User: The target is Membrane lipoprotein lipid attachment site-containing protein, from Leptospiraceae bacterium, and the binder is a nanobody.
Target sequence: MKKILIALVALTLFAACGQSKKVTVVNNSGVDFTAIYASLPTSDEWGTARSGAVANNASEEISLYDFVEGQCSWDIGGETADGNYYSQREVNICEETTVTLVPGDLD
Starting nanobody: QVQLVESGGGLVRTGGSLRLSCAASGSNLSGVNMKWYRQAPGLQREWIATINHLGITYYASSVEGRFTGSRENEETVYLYLNNLEPEDTAVYYCEVQYRKSGLRYWGQGTQVTVSS

Predicted complex (target, then binder):
């Protein structure tokens, strides 16, 4: 009984390890992105790119390997060649698996 | 905060070349984008180049193939202007942009004049 419960707990822990949060970012901004970024609202920096180029009207699935369970509020941004950013801030990515960036999202 | 000084402008004949320099000083210049703009008399300021925080360069179509940007370090960038034409006559500005906050700092500009 107890030994079987320990094995079941170990199996569930293995299933939870290595999971990343996936978010689909849709570029409907009207311009090409050179990269997509994601960072916590408390950060003043975008960090490292989460994608390569994403053309206008294309999408990219990004994997947040630094996601921590319960940290659902994220800033999502697309960078353009002229160094502008289209972003949505404080997105609840635990409930929203798709973020669509539009012309009005220009910073 | 951040101060920027552009230099290297001047008078040059059509087909000539110039190297512009931008030196930034201030706190925390790691991770910024450095950008070049120009403004001809009576026109709006035009983006022409970005040298991003990784040193990767992007150009407006109007200058691609003729202008080359480079980044010496976090504080200094260059813009090489080649095959200059009279329509390239403008004040050239450097900008430091903090990528996430969107704070932007501009220099005073350097005049480029291309004679026919």
């Amino acid at each position: 009984m107890k030994k079987i419960l320990i094995a079941l707990v170990a199996l569930t822990l293995f299933a939870a390890c290595g999971q990343s949060k996936k978010v689909t970012v849709v570029n409907n901004s009207g311009v090409d992105f050179t990269a997509i970024y994601a960072s916590l609202p408390t950060s003043d920096e975008w960090g490292t790119a989460r994608s390569g180029a994403v053309a206008n009207n294309a999408s990219e699935e990004i994997s947040l390997y630094d996601f921590v369970e319960g940290q659902c509020s994220w800033d999502i941004g697309g960078e353009t060649a002229d160094g502008n950013y289209y972003s949505q801030r404080e997105v609840n990515i635990c409930e929203e698996t798709t973020v669509t960036l539009v012309p009005g999202d220009l910073d | 905060q951040v101060q920027l000084v552009e230099s290297g402008g001047g008078l040059v004949r059509t087909g000539g070349s110039l190297r512009l320099s931008c030196a930034a000083s201030g706190s925390n210049l790691s991770g910024v984008n450095m950008k070049w703009y120009r403004q001809a008399p009576g026109l709006q300021r035009e983006w022409i180049a970005t040298i991003n925080h990784l040193g990767i360069t992007y150009y407006a179509s109007s200058v691609e193939g003729r202008f080359t940007g480079s980044r010496e370090n976090e504080e200094t960038v260059y813009l090489y202007l080649n095959n200059l034409e009279p329509e390239d006559t403008a004040v050239y500005y450097c900008e430091v942009q903090y990528r996430k906050s969107g704070l932007r700092y501009w220099g005073q500009g350097t005049q480029v004049t291309v004679s026919s």

Advisor: Every structure and every verdict on binding here is computed; no measured affinity backs any of them.

User: Trial 1 is Y58Q, counting straight along the chain. Y58 sits in CDR2 and packs against the target's T34 and A81. What does glutamine do there?

Advisor: The variant scores below the parent, so the starting design stays. The model doesn't place Q58 with confidence, so its new contacts can't be read. A likely reason is that glutamine lacks the aromatic ring that tyrosine lays against T34 and A81.

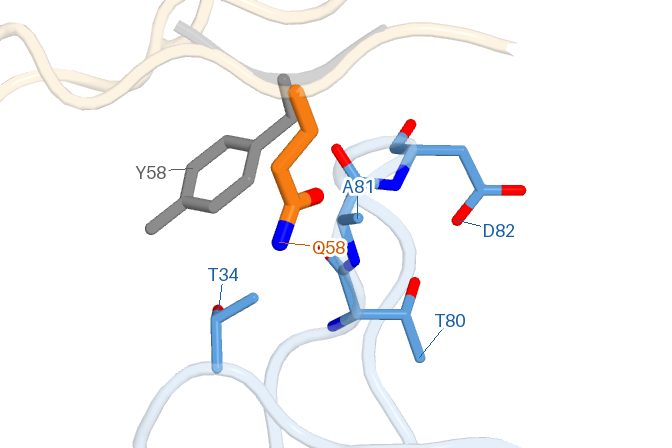
Y58Q laid onto the parent's pose, with the old side chain in gray, the new one in orange and the target's T34, T80, A81 and D82 in blue. The close-ups each come from a single predicted structure, whose polar contacts are dashed; a bond that most other predictions lack is treated as absent in the text.

User: Trial 2 is K35R, in CDR1. K35 hydrogen-bonds to the backbone of the target's D82. Does it matter which positive residue does that job?

Advisor: By the model it matters a great deal: the variant is far less likely to bind, and the parent is unchanged. R35 has no reliable placement. Both residues are positively charged, so loss of charge can't be the explanation; arginine's larger size may be.

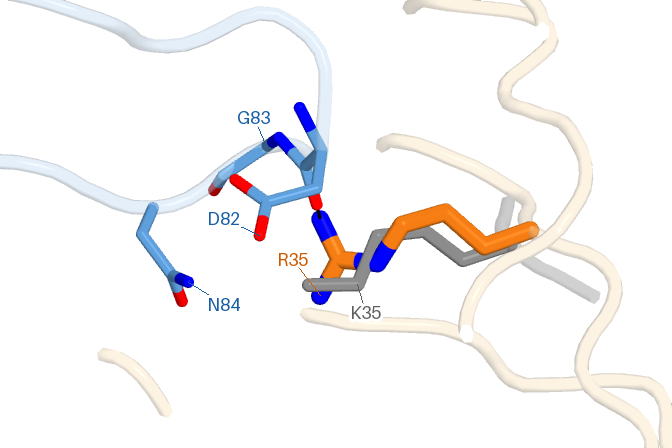
K35R, with the target's D82, G83 and N84.

User: Trial 3 turns to CDR3 with K100L. K100 has a salt bridge with the target's D75, side-chain hydrogen bonds to S39 and to the backbone of L40 and S43, and packing on D44, E45, W46 and D75. Its own backbone also bonds to R89, a like charge close by. What happens with leucine?

Advisor: The modelled interface deteriorates badly, and the swap is dropped. L100 can't be positioned confidently. Leucine has neither a charge to pair with D75 nor a polar group for the hydrogen bonds, which probably accounts for much of the loss.

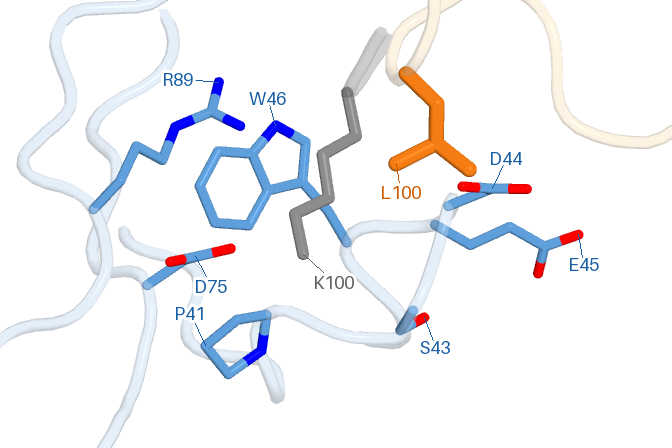
K100L laid onto the parent's pose, with the target's P41, S43, D44, E45, W46, D75 and R89.

User: Trial 4 is N33L, in CDR1, where N33 hydrogen-bonds to the target's E79. Would a nonpolar side chain of similar size serve?

Advisor: Not according to the predictions: it scores below the parent, which remains the starting design. L33 packs on the target's G83 instead, and elsewhere R99 loses its hydrogen bond to Y37. Leucine can't hydrogen-bond to E79, and that loss seems to outweigh the new packing.

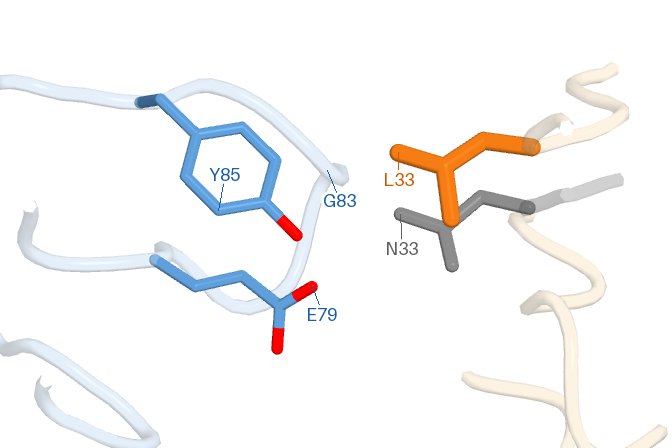
N33L, with the target's E79, G83 and Y85.

User: Trial 5 goes back to K100, with the salt bridge and hydrogen bonds described before, and makes it K100Y. Tyrosine is large and can still hydrogen-bond. Is that enough?

Advisor: No, the variant falls far below the parent, and nothing is carried forward. The model gives no dependable position for Y100. As with leucine, the positive charge that pairs with D75 is gone, and tyrosine's polar group doesn't appear to make up for it.

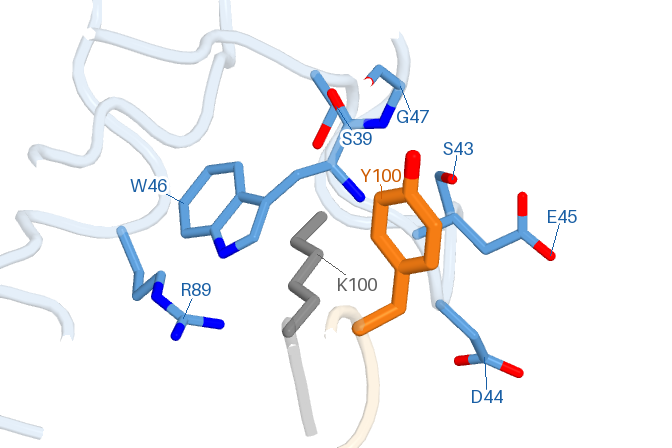
K100Y laid onto the parent's pose, with the target's S39, S43, D44, E45, W46, G47 and R89.

User: Trial 6 is R99P, next door in CDR3. R99 hydrogen-bonds to the target's Y37 and Y85, packs on Y37, W46 and Y85, and makes a backbone hydrogen bond to W46. What does proline do with all that?

Advisor: The variant scores far above the parent and becomes the new parent. P99 itself touches less, packing on Y85. Around it, though, the binder's N33 gains a hydrogen bond to Y85, N52 one to E79 and H53 one to Y37. Perhaps the compact, uncharged side chain leaves its neighbors room to make those contacts.

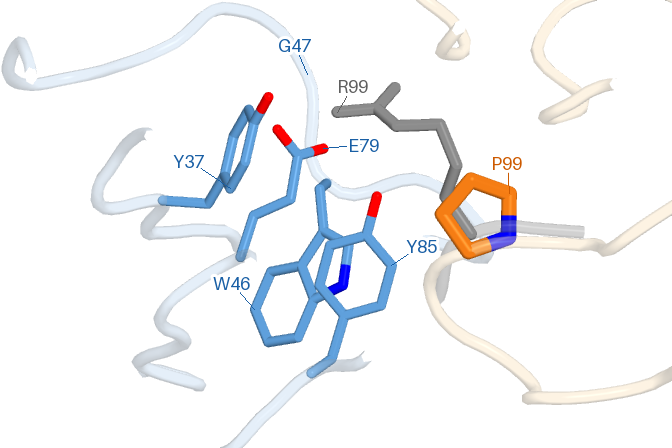
R99P, with the target's Y37, W46, G47, E79 and Y85.

User: Trial 7 builds on that parent with N52D, in CDR2. N52 now hydrogen-bonds to the target's E79. How does aspartate compare?

Advisor: It is far less likely to bind, by the model, so the R99P design stays as parent. D52 ends up close to E79 with the hydrogen bond gone. Both are negatively charged, so repulsion is the probable cause.

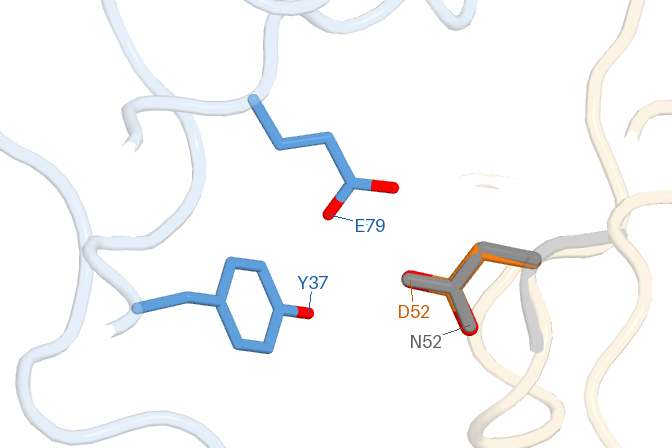
N52D, with the target's Y37 and E79.

User: Trial 8 makes two swaps, Y58F and K100Q. Y58 packs on the target's T34 and A81, while K100 holds the D75 salt bridge and its surrounding hydrogen bonds. What comes of the pair?

Advisor: The modelled interface is much worse, and neither swap is kept. Neither new side chain is placed with confidence. Glutamine is polar but uncharged, so losing the pairing with D75 may well contribute, but the trial can't divide the blame between the two positions.

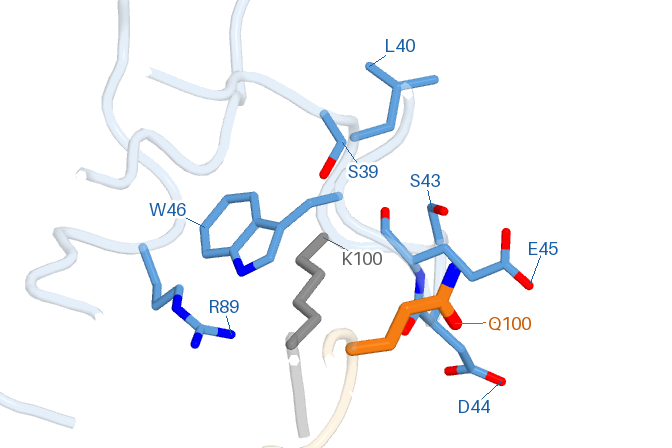
K100Q laid onto the parent's pose, with the target's S39, L40, S43, D44, E45, W46 and R89.

User: Trial 9 is T50L, in CDR2. T50 hydrogen-bonds to the backbone of the target's A81. What if that polar contact is exchanged for a larger nonpolar side chain?

Advisor: The variant scores above the parent and replaces it, so R99P and T50L now go forward together. L50 packs on the target's G83. The extra nonpolar bulk plausibly gains more here than the single hydrogen bond was worth.

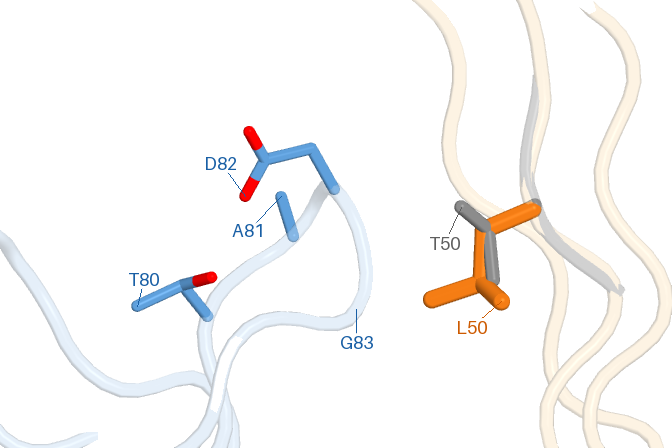
T50L, with the target's T80, A81, D82 and G83.

User: Trial 10 is Q97Y, in CDR3. Q97 hydrogen-bonds to the backbone of the target's G83. Would an aromatic side chain do better?

Advisor: It does far worse, and the parent holds. Y97 makes only glancing contact with G83, N84, Y85 and D107. Nearby, N33 trades its bond to Y85 for bonds to E79 and the backbone of G83, and K35 gains one to N84. Those gains don't rescue the design, perhaps because Q97's own hydrogen bond is lost.

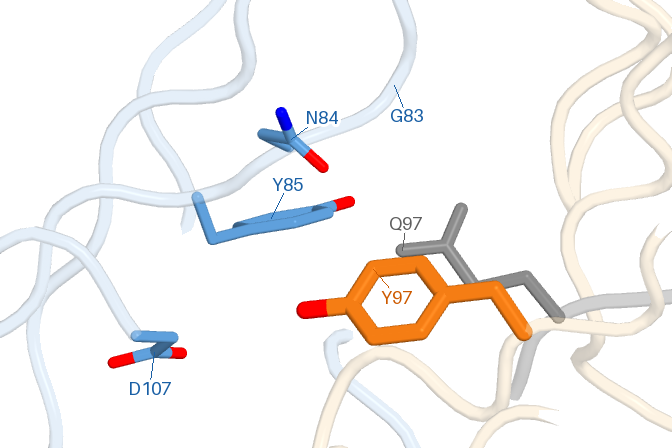
Q97Y, with the target's G83, N84, Y85 and D107.

User: Trial 11 is L50A. L50 packs on the target's G83. How much of that side chain is needed?

Advisor: Apparently most of it: the variant falls far below the parent, and L50 stays. A50 makes only slight contact with the target's A81, and the binder's L54 stops packing on T48. Alanine is probably too small to fill the space.

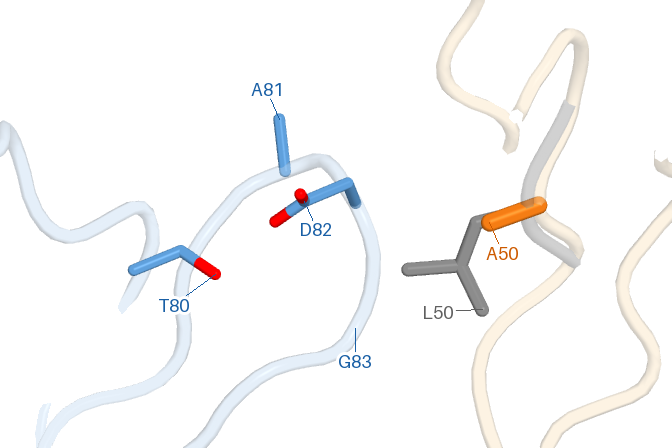
L50A, with the target's T80, A81, D82 and G83.

User: Trial 12 pairs H53F with Q97Y. H53, in CDR2, hydrogen-bonds to the target's Y37 and packs on it; Q97 bonds to the backbone of G83. Does the combination work?

Advisor: The model calls it less likely to bind, and the parent is kept. F53 still packs on Y37, and Y97 now packs on Y85. N33 and K35 gain hydrogen bonds to the target, while L54 loses T48. Q97's bond to G83 is missing again, a possible reason. The drop is smaller than with Q97Y alone, a faint hint in favor of F53.

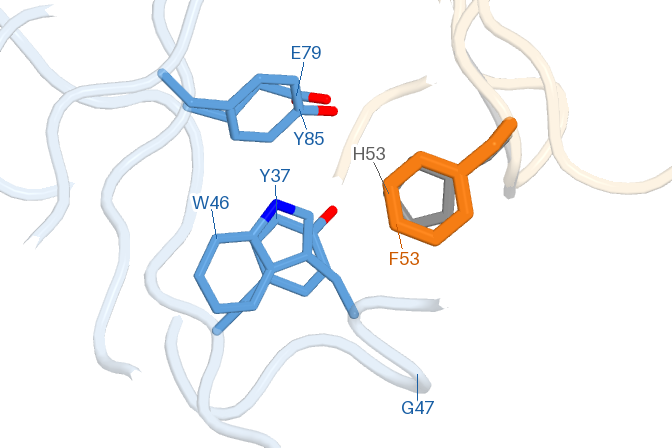
H53F, with the target's Y37, W46, G47, E79 and Y85.

User: Trial 13 pairs G31K with Q97Y. G31, in CDR1, has no steady contact with the target, and Q97 has its bond to G83. What does a lysine at 31 add?

Advisor: The pair scores far below the parent, so both swaps are left behind. K31 does form salt bridges with the target's D44 and E45, as suits a positive charge near two acids. Y97 again touches its surroundings only lightly. The loss of Q97's hydrogen bond may outweigh K31's contacts, though this trial can't separate the two.

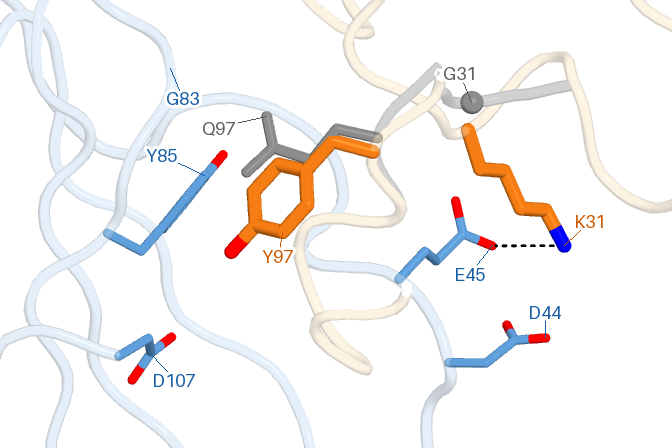
Q97Y and G31K, with the target's D44, E45, G83, Y85 and D107.

User: Trial 14 is N52L. N52 hydrogen-bonds to the target's E79, and leucine carries no charge to repel it. Is that acceptable?

Advisor: The modelled interface deteriorates sharply, and N52 stays. L52 has no trustworthy placement. Leucine can't hydrogen-bond to E79, so avoiding repulsion is probably not enough; the polar contact seems to matter too.

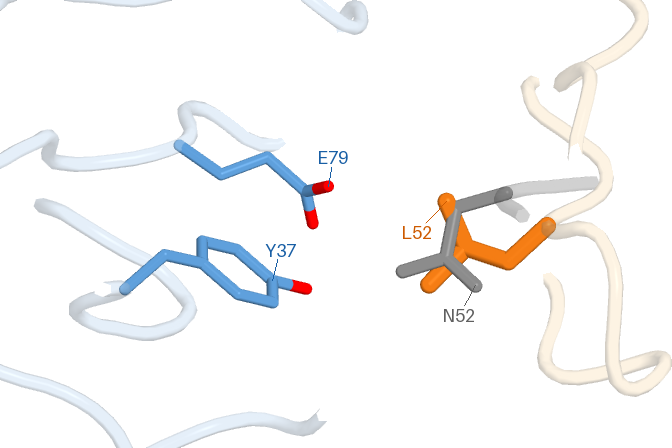
N52L laid onto the parent's pose, with the target's Y37 and E79.

User: Trial 15 makes two CDR2 swaps, L54Y and Y58K. L54 packs on the target's Y37 and T48, and Y58 on T34 and A81. What do the new side chains do?

Advisor: Together they score below the parent, which is unchanged. Yet Y54 keeps the packing on Y37 and T48 and adds hydrogen bonds to the backbone of T48 and A49, while K58 still packs on T34 and A81. The contacts don't explain the drop, and neither swap can be singled out.

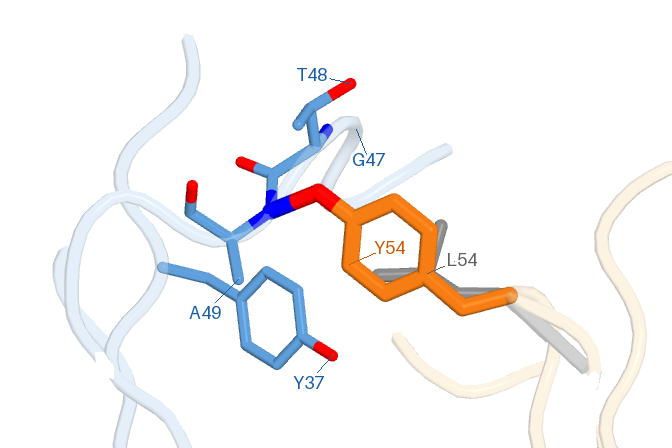
L54Y, with the target's Y37, G47, T48 and A49.

User: Trial 16 joins G31K and H53F, this time with Q97 left alone. G31 has no steady contact, and H53 hydrogen-bonds to and packs on the target's Y37. How does this pair fare?

Advisor: The variant is more likely to bind, by the model, and becomes the parent, now carrying R99P, T50L, G31K and H53F. K31 packs on the target's E45, and F53 packs on both Y37 and W46, although L54 loses T48. An aromatic residue beside two aromatics is a natural match, but the gain belongs to the pair, not to either swap alone.

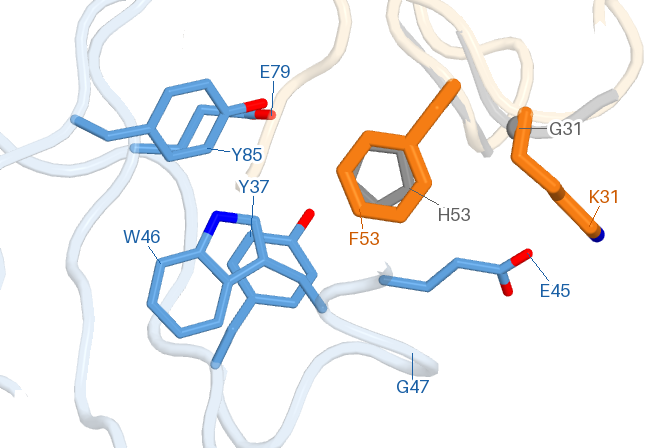
H53F and G31K, with the target's Y37, E45, W46, G47, E79 and Y85.

User: Trial 17 is N33Y. N33 hydrogen-bonds to the target's Y85. Tyrosine could bond as well and reach further, so what is the result?

Advisor: It ranks below the parent, and N33 remains. Y33 bonds to both E79 and Y85 and packs on E79 and G83. But N52 loses its bond to E79, and F53 no longer packs on Y37. The larger side chain may be crowding those neighbors.

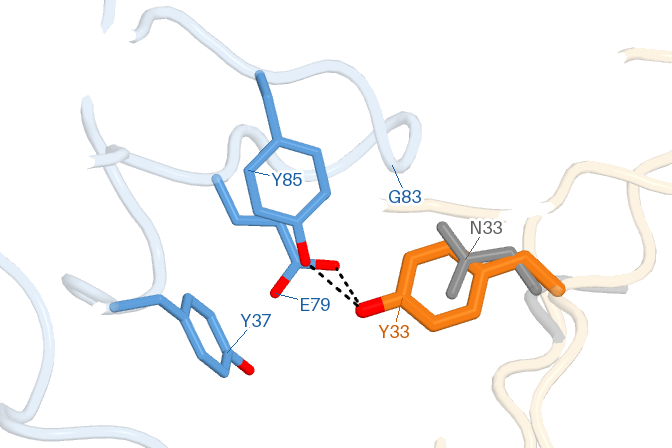
N33Y, with the target's Y37, E79, G83 and Y85.

User: Trial 18 is P99W. P99 packs on the target's Y85 and makes a backbone hydrogen bond to W46. With so many aromatics nearby, how does tryptophan do?

Advisor: The prediction drops steeply, and P99 is retained. The model is unsure where W99 goes. Tryptophan is nonpolar enough for the setting, so sheer bulk is the likelier problem.

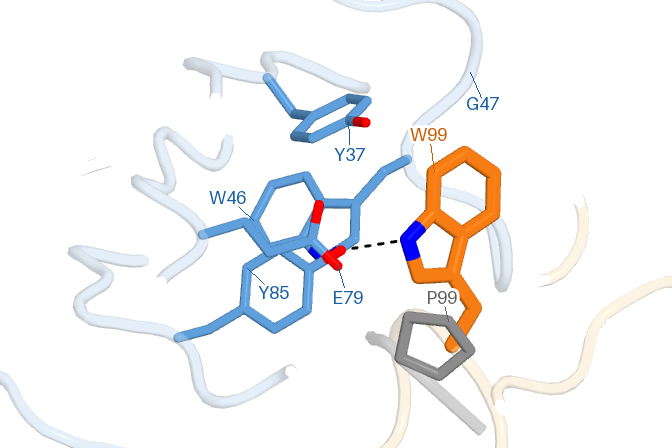
P99W, with the target's Y37, W46, G47, E79 and Y85.

User: Trial 19 is F53R with L54R. F53 packs on the target's Y37 and W46, and L54 on Y37. Can two arginines take over?

Advisor: They leave the design far below the parent, and both are discarded. R53 still packs on Y37 and gains hydrogen bonds to Y85 and the backbone of G47, but R54 hardly meets the target, grazing A49, and N52 loses E79. Charged side chains probably replace the lost nonpolar packing poorly, though the two effects can't be split.

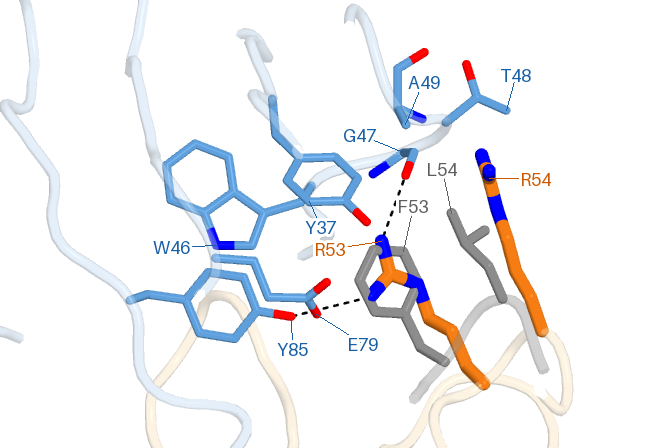
F53R and L54R, with the target's Y37, W46, G47, T48, A49, E79 and Y85.

User: Which design stands at the end?

Advisor: The parent from trial 16, with G31K, T50L, H53F and R99P, is the overall best, and it is predicted to be far better than the start.
Final nanobody: QVQLVESGGGLVRTGGSLRLSCAASGSNLSKVNMKWYRQAPGLQREWIALINFLGITYYASSVEGRFTGSRENEETVYLYLNNLEPEDTAVYYCEVQYPKSGLRYWGQGTQVTVSS

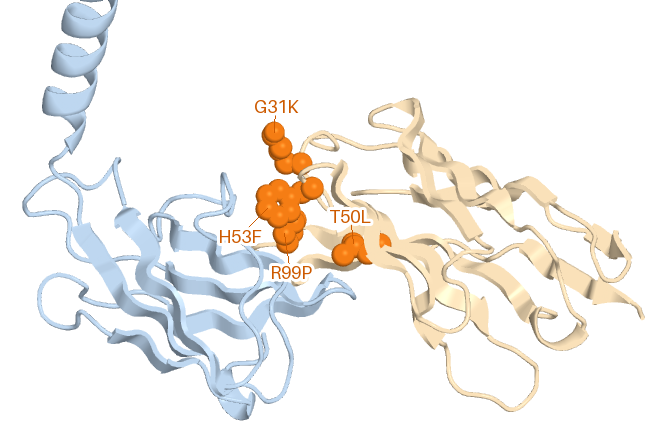
The whole final complex, with the target in pale blue, the binder in pale orange and the side chains that differ from the start as orange spheres.

User: So what does this target want from a binder?

Advisor: The predictions favor a lysine at 100 above all. Leucine and tyrosine there both fall far short, and glutamine does too, though alongside Y58F. A positive charge facing the target's D75, with hydrogen bonds around it, appears hard to replace. K35 also looks specific, since even arginine fails.

Near the target's E79 and Y85, small polar side chains do best: N33 and N52. Avoid a negative charge at 52, nonpolar leucine at either position, and tyrosine at 33. Q97 should keep its hydrogen bond to the backbone of G83, since every trial with tyrosine there loses.

Other positions call for nonpolar side chains of the right size. Leucine at 50 beats both threonine and alanine, and compact proline at 99 beats both arginine and tryptophan. At 53, phenylalanine suits the target's Y37 and W46, but its gain came together with K31, whose positive charge lies near acidic E45. L54 and Y58 are best left alone: glutamine at 58 loses by itself, while the other swaps at these two positions were tried only in pairs, so their separate effects stay open.

The broader lesson is to match charge with charge and nonpolar with nonpolar, and to check what a new side chain does to its neighbors. More contacts at one position don't guarantee a better predicted binder.